The target is an Rrf2 family transcriptional regulator from Flavobacteriales.

Target sequence: MFSKACEYGIRSVLFIAEQSEQDKRSNVTEISKAVDSPEPFTAKICQQMARSGIILSKKGPKGGFYIEKDSKLTLADIVSCIDGDKIFNGCCLGLQFCSSENPCPVHDEYLVIREGLTSMCENNTVIELASKIRSGETFLKM

Starting binder sequence: EKVYFEDEYVYIDEDDEGYGIFFRDKDKGAMYFLGYIEKKNEKAKEILEKIKDLLKEFYKEGAKKEKREELIEKIMEAIDN

Folding the sequences together gives this model.
Amino acid sequence: MFSKACEYGIRSVLFIAEQSEQDKRSNVTEISKAVDSPEPFTAKICQQMARSGIILSKKGPKGGFYIEKDSKLTLADIVSCIDGDKIFNGCCLGLQFCSSENPCPVHDEYLVIREGLTSMCENNTVIELASKIRSGETFLKM
Amino acid sequence: EKVYFEDEYVYIDEDDEGYGIFFRDKDKGAMYFLGYIEKKNEKAKEILEKIKDLLKEFYKEGAKKEKREELIEKIMEAIDN
Repeated sequence: MFSKACEYGIRSVLFIAEQSEQDKRSNVTEISKAVDSPEPFTAKICQQMARSGIILSKKGPKGGFYIEKDSKLTLADIVSCIDGDKIFNGCCLGLQFCSSENPCPVHDEYLVIREGLTSMCENNTVIELASKIRSGETFLKM
Repeated sequence: EKVYFEDEYVYIDEDDEGYGIFFRDKDKGAMYFLGYIEKKNEKAKEILEKIKDLLKEFYKEGAKKEKREELIEKIMEAIDN
């Protein structure tokens, strides 16, 4: 469903958001350890998200990655940054011309699933999800 | 999407649009983001060469721990120019 890059990106932003709620910025090593991802891969994804405005950065040893406390950032924003919008509007079989007028064999059934996935990603802000993790109501790493 | 440069203290990745510059602090086991250089910046290669020159000077002086903050500041200044 999500790419490996997207899975780690989402987990990274959720960690960054949880830290930002406590007025902490996160360096690459802290994020890498939190999500169990190699440092070079973590560095690349965080830099990509910072370039896109998904996360903010203060440079140098006293800095790190963060998000603002009033952020409206959603899971959909992260997925679009890393994987693009294909998961929200594409064919599950990868057909370029799949549509209601040119349906693939599973088009009608997949539309329902894709709408549910899109709703989940759009209706969940990073701050709300991070709050649930911080409270112990849900978990990011087991 | 590839390593442009890597040594003991500096890590530079490259993507289609530019270069991400990172610093490694061996004592803390930490990696810090220093900035990004866009390829469309006409000075991009000049800035990358300046960073390498700063590293050479740092190594020439013995890579002293107390000089790391100075190196970091100079690299960040080079990125901003």

Every structure here is computed, and every verdict on binding rests on those modelled interfaces rather than on measurement.

What do D13S, A30E and R68Y do to the starting binder?

Prediction: Binding is stronger, and this variant becomes the current lead. Binder Asp13 only grazed target Lys44 and Gln47, whereas the small, polar Ser13 hydrogen-bonds to Gln47. Binder Glu30 rests against target Thr29, though near the like charge of the target's own Glu30. Position 68 stays off the interface. The new hydrogen bonding may help, but no substitution is tested alone.

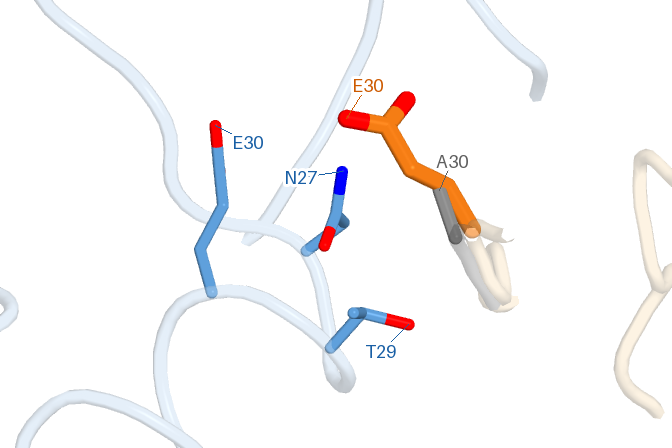
A30E with target Asn27, Thr29 and Glu30; in close-ups the old side chain is gray, the new one orange and the target's residues blue. Dashes in these pictures mark polar contacts in a single prediction; only those that persist from model to model count as bonds in the text.

Does G29N, in the binder's third strand, make a difference?

Prediction: Computed binding is about the same, so the lead keeps Gly29. Asparagine, like glycine, only brushes target Thr29, and its amide finds no steady partner.

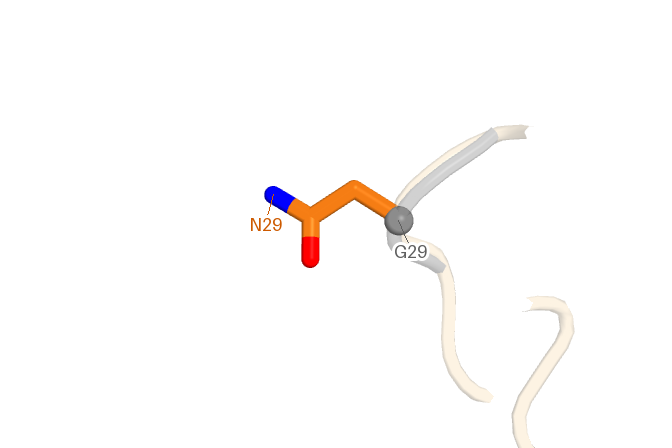
G29N, with no target residue near enough to draw.

How do K40E, A44L and D53N fare together?

Prediction: The variant ranks higher and becomes the current lead. Binder position 40 lies in a loop, and 44 and 53 in the first helix. None has lasting contact with the target before or after, so contacts do not explain the gain.

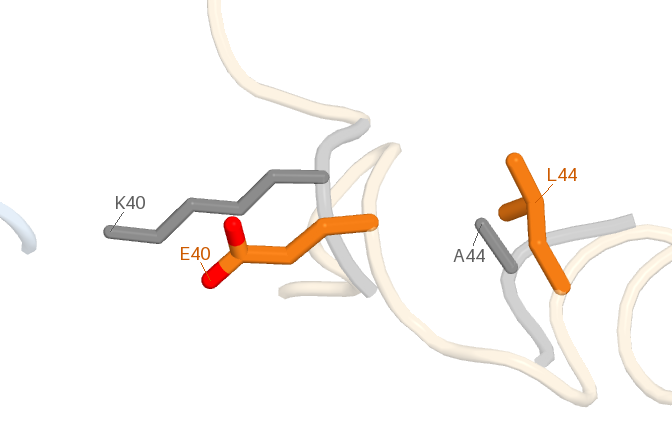
K40E and A44L, with no target residue in drawing range.

What follows from S13M, F22T and M31F?

Prediction: Binding is far weaker, and the lead stands. The variant has no reliable placement on the target. In the lead, binder Ser13 bonds to target Gln47, Phe22 covers target Val28, Ala43 and Gln47, and Met31 lies against target Val28 and Glu39. Losing a hydroxyl, shrinking a ring to threonine or stiffening a flexible side chain could each be costly.

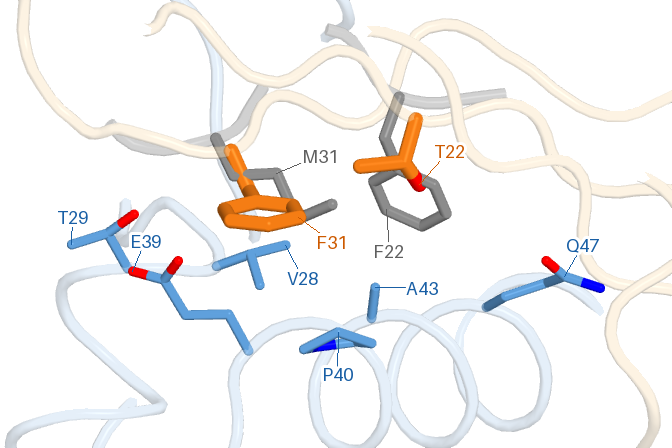
M31F and F22T with target Val28, Thr29, Glu39, Ala43 and Gln47.

And if the substitutions are S13T, F22W and L34A?

Prediction: The variant comes out far behind and is dropped. Its position on the target is uncertain. Threonine keeps the hydroxyl of binder Ser13 and tryptophan the aromatic character of Phe22, but both add bulk, while alanine trims Leu34 beside target Lys59 and Gly60. Similar chemistry may not suffice where shape matters, though the effects cannot be separated.

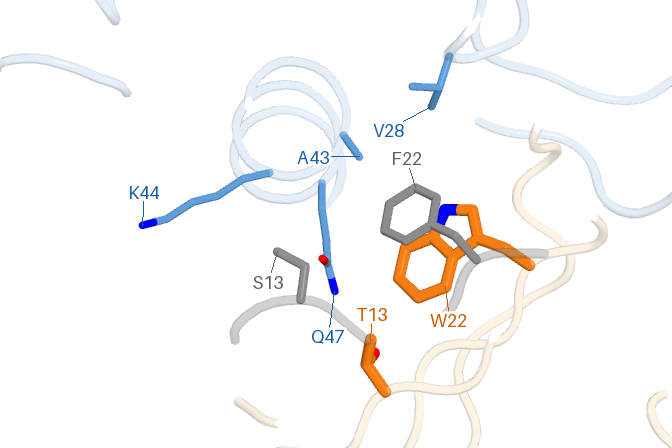
F22W and S13T with target Val28, Ala43, Lys44 and Gln47.

What does L34D do alone?

Prediction: Computed binding goes down sharply, and Leu34 stays. No dependable binding arrangement emerges, although this binder leucine only skims target Lys59 and Gly60. It may support the binder's third strand, a job that suits a hydrophobic residue better than charged aspartate, which also favors strands poorly.

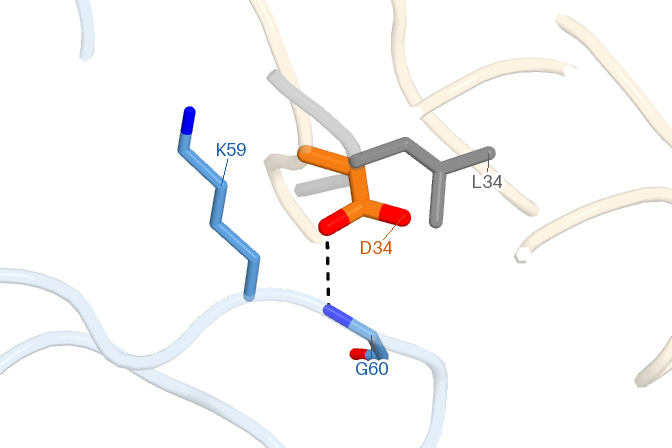
L34D with target Lys59 and Gly60.

Where do E1R, D15N and M31G leave the binder?

Prediction: It ranks far lower, so the lead is unchanged. The variant cannot be placed with confidence. Arginine puts positive charge where binder Glu1 lay near target Lys44. Asparagine neutralizes binder Asp15, which hydrogen-bonded to target Gln47 and touched Gln48. Glycine removes the Met31 side chain and may loosen the backbone that bonded to target Val28 and Thr29. Any of these could contribute.

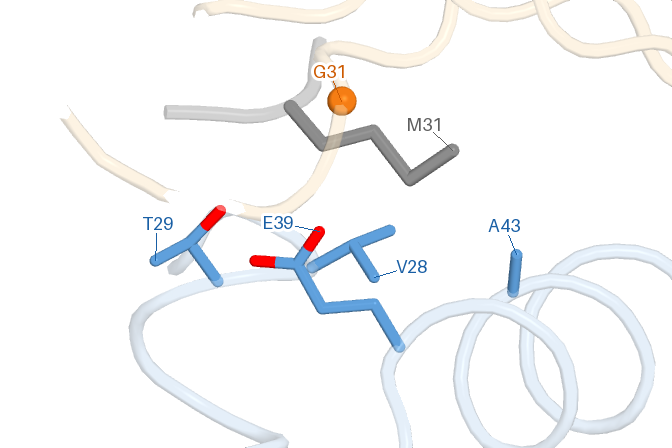
M31G, with the variant laid onto the earlier design's pose, beside target Val28, Thr29, Glu39 and Ala43.

How does the combination of E1D, Y11Q and E14Q compare?

Prediction: Binding is weaker, and the variant is set aside. Binder Asp1 gains a salt bridge to target Lys44, Gln11 touches target Pro40 as tyrosine did, and position 14 remains peripheral. Binder Met31 also reaches target Ala43. However, binder Ser13 loses a hydrogen bond to target Gln47, and Asp15 loses contact with target Gln48, which may outweigh the gains.

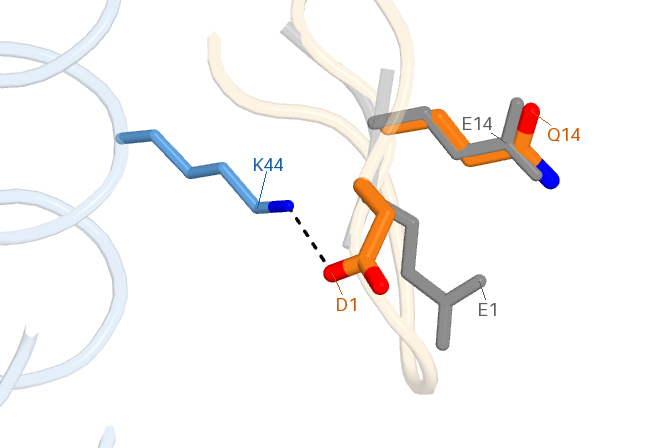
E1D and E14Q with target Lys44.

Does V3I, near the binder's N-terminus, matter?

Prediction: The variant is predicted to bind more tightly and becomes the current lead. Neither valine nor the slightly larger isoleucine makes steady contact with the target from this loop, so the interface offers no explanation.

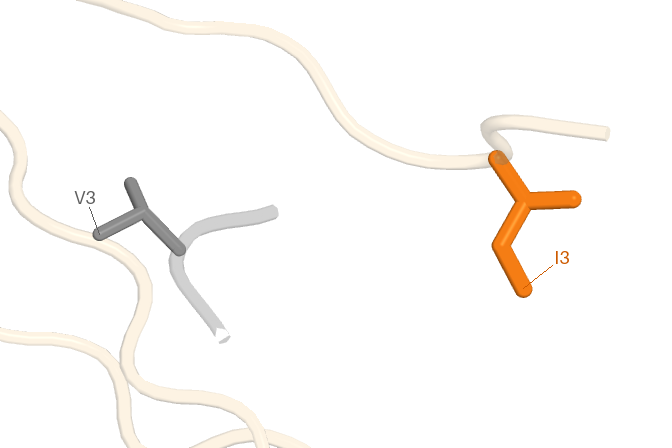
V3I, with the old binder laid onto the new pose and no target residue close enough to show.

What happens with G18H, F22R and Y36K?

Prediction: Computed binding falls a long way, and the lead holds. No trustworthy complex results. Histidine adds bulk at binder Gly18, on the fringe of target Gln47. Arginine replaces the binder ring that covered target Val28 and Ala43, and lysine replaces the one against target Gln47 and Arg51. Positive charges plausibly suit neither the nonpolar patch nor the arginine.

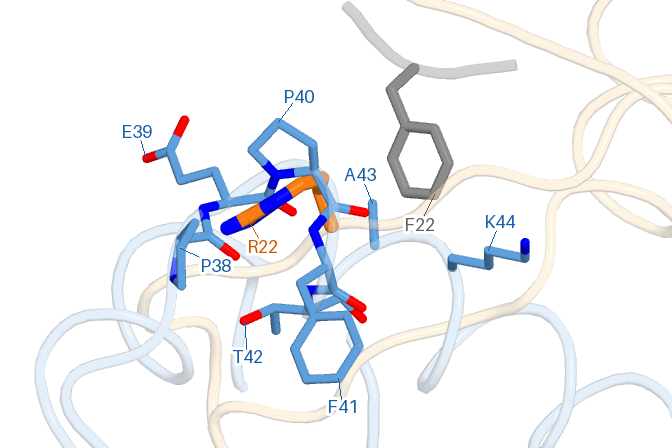
F22R, with the variant laid onto the earlier design's pose, beside target residues Pro38 through Lys44.

What comes of E38W?

Prediction: The variant ranks far lower, and Glu38 is kept. This binder glutamate both leaned on target Arg51 and formed a salt bridge with it. Tryptophan keeps the contact but cannot pair charges, and binder Glu17 loses its bridge to Arg51 too. The arginine seems to need acidic partners more than a large ring.

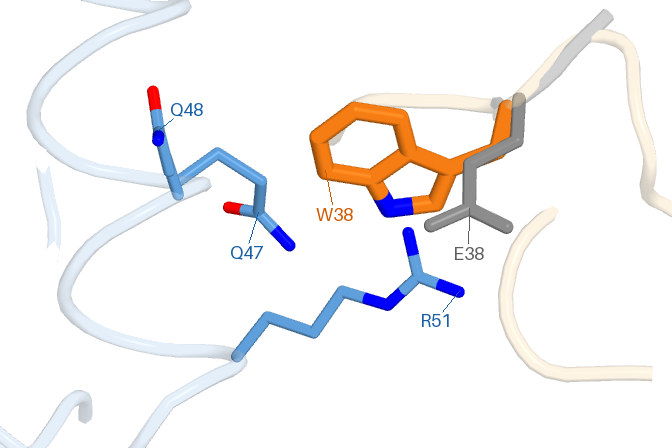
E38W, with the old binder laid onto the new pose, beside target Gln47, Gln48 and Arg51.

How about E17P, E30Y and F33L?

Prediction: This variant falls far behind the current lead and is discarded. Binder Pro17 touches target Arg51 without glutamate's salt bridge. Binder Tyr30 removes the like-charge pairing and meets target Asn27 and Thr29. The smaller binder Leu33 retains the backbone bond to target Gly60 and contact with Phe65, but no longer reaches Ser57 or Lys59. Binder Asp15 also loses its hydrogen bond to target Gln47. Together the losses appear to dominate.

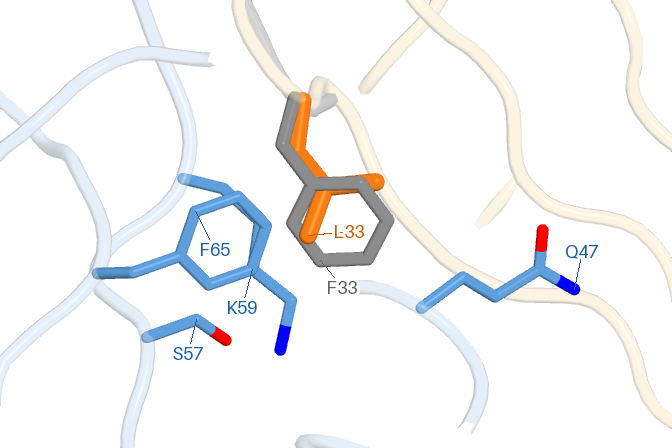
F33L with target Gln47, Ser57, Lys59 and Phe65.

What is the effect of E17V, E30K and L34H?

Prediction: Binding is much weaker, leaving the lead in place. The binding geometry is unresolved. Binder Lys30 could in principle attract target Glu30, but valine removes the acid at 17 that paired with target Arg51, and histidine replaces binder Leu34, already shown to be sensitive. Any benefit from the charge reversal is hidden.

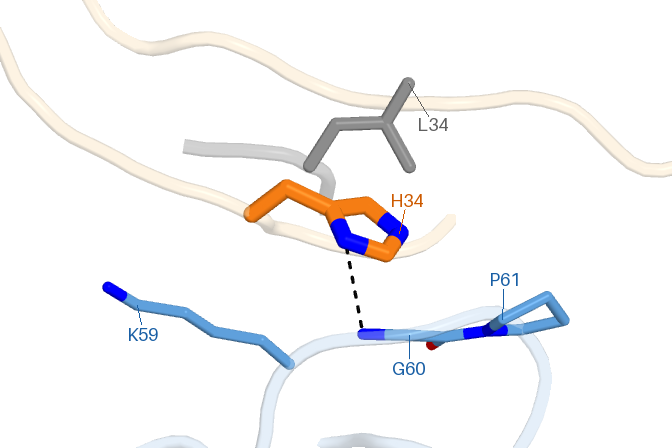
L34H with target Lys59, Gly60 and Pro61.

How do S13D, Y19N and L34M turn out?

Prediction: Computed binding drops steeply, and none is carried forward. The variant finds no convincing fit. Binder position 13 reverts to aspartate, giving up the serine that bonded to target Gln47. Binder Tyr19 and Leu34 had only glancing target contacts and may help shape the binder itself. Methionine is hydrophobic, but these companions prevent judging it as a substitute for leucine.

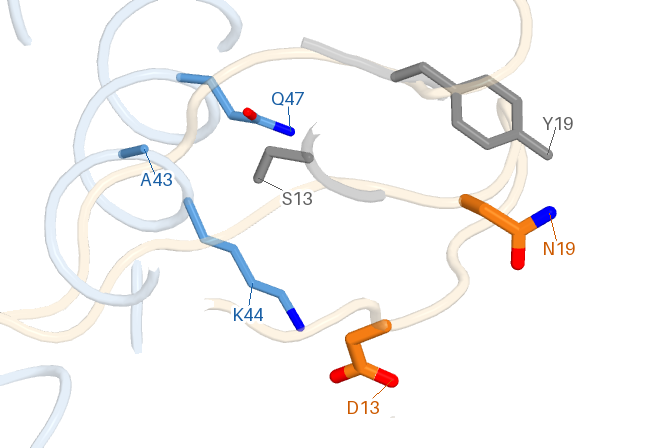
S13D and Y19N, with the variant laid onto the earlier design's pose, beside target Ala43, Lys44 and Gln47.

What does Y32K change?

Prediction: The variant is predicted to bind far more weakly, so Tyr32 remains. This binder ring lay against target Gly60 and Pro61, whereas lysine makes no lasting contact. Neighboring binder Phe33 loses its contact with target Lys59 and its backbone bond to Gly60. The flat ring probably holds this stretch of strand against the target's loop.

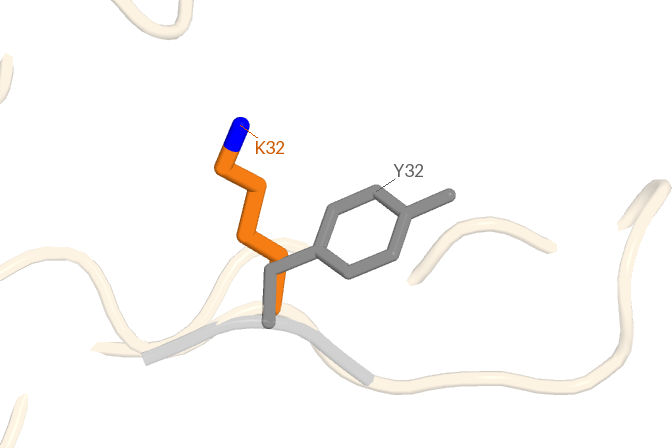
Y32K, with the old binder laid onto the new pose and no target residue near enough to draw.

What results from D15Y, E30L and Y36L?

Prediction: The variant ranks much lower and is not kept. Its docking is unreliable. Bulky tyrosine replaces binder Asp15 beside target Gln47 and Gln48, and leucine replaces the binder's Tyr36 ring against target Gln47 and Arg51. Binder Leu30 removes a like charge, but any relief may be swamped by those changes.

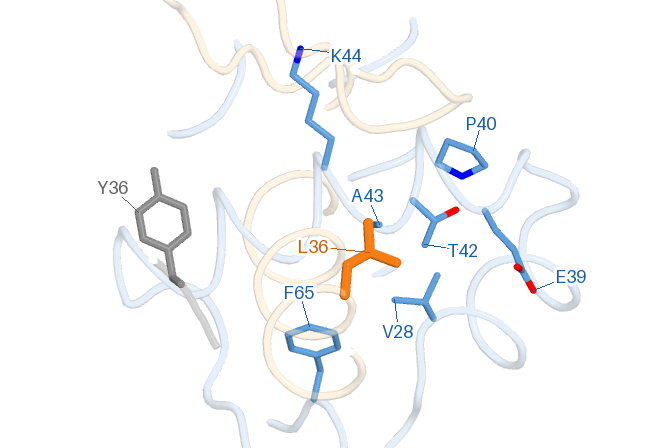
Y36L, with the variant laid onto the earlier design's pose, beside target residues including Val28, Ala43, Lys44 and Phe65.

The best design overall carries V3I, D13S, A30E, K40E, A44L, D53N and R68Y. It is predicted to bind far more tightly than the start, with a confidently modelled interface.

Final binder sequence: EKIYFEDEYVYISEDDEGYGIFFRDKDKGEMYFLGYIEKENEKLKEILEKIKNLLKEFYKEGAKKEKYEELIEKIMEAIDN

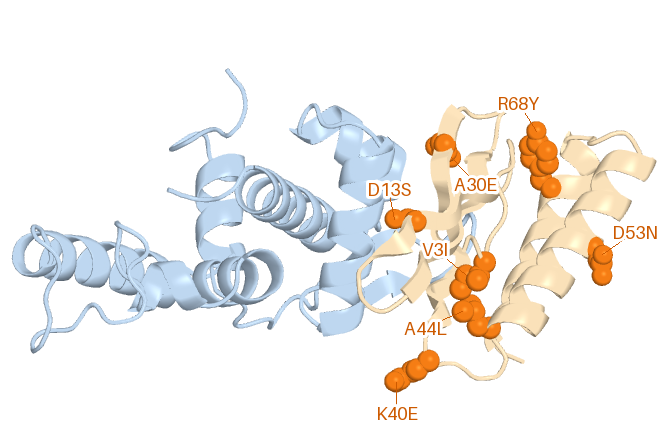
The whole final complex, with the target pale blue, the binder pale orange and side chains that differ from the start as orange spheres.

The predictions favor a binder strand whose backbone bonds to target Val28 and Thr29 through Met31, and to target Gly60 through Phe33. Binder rings cover much of the site: Tyr11 on target Pro40, Phe22 on Val28 and Ala43, Tyr32 on Gly60 and Pro61, Phe33 on Ser57, Lys59 and Phe65, and Tyr36 on Gln47 and Arg51. Target Gln47 appears to suit small polar partners, binder Ser13 and Asp15, while target Arg51 suits the acids Glu17 and Glu38. Binder Ile72 and Met76 add hydrophobic contact along the target's Lys59 to Pro61 loop.

Single substitutions give the clearest evidence, favoring binder Tyr32, Leu34, Glu38 and the off-interface Ile3; the case for the other positions rests on grouped changes or contacts alone. The predictions argue against trading the rings for charged or smaller side chains, removing acids near target Arg51, or assuming that a residue with little target contact is free to change.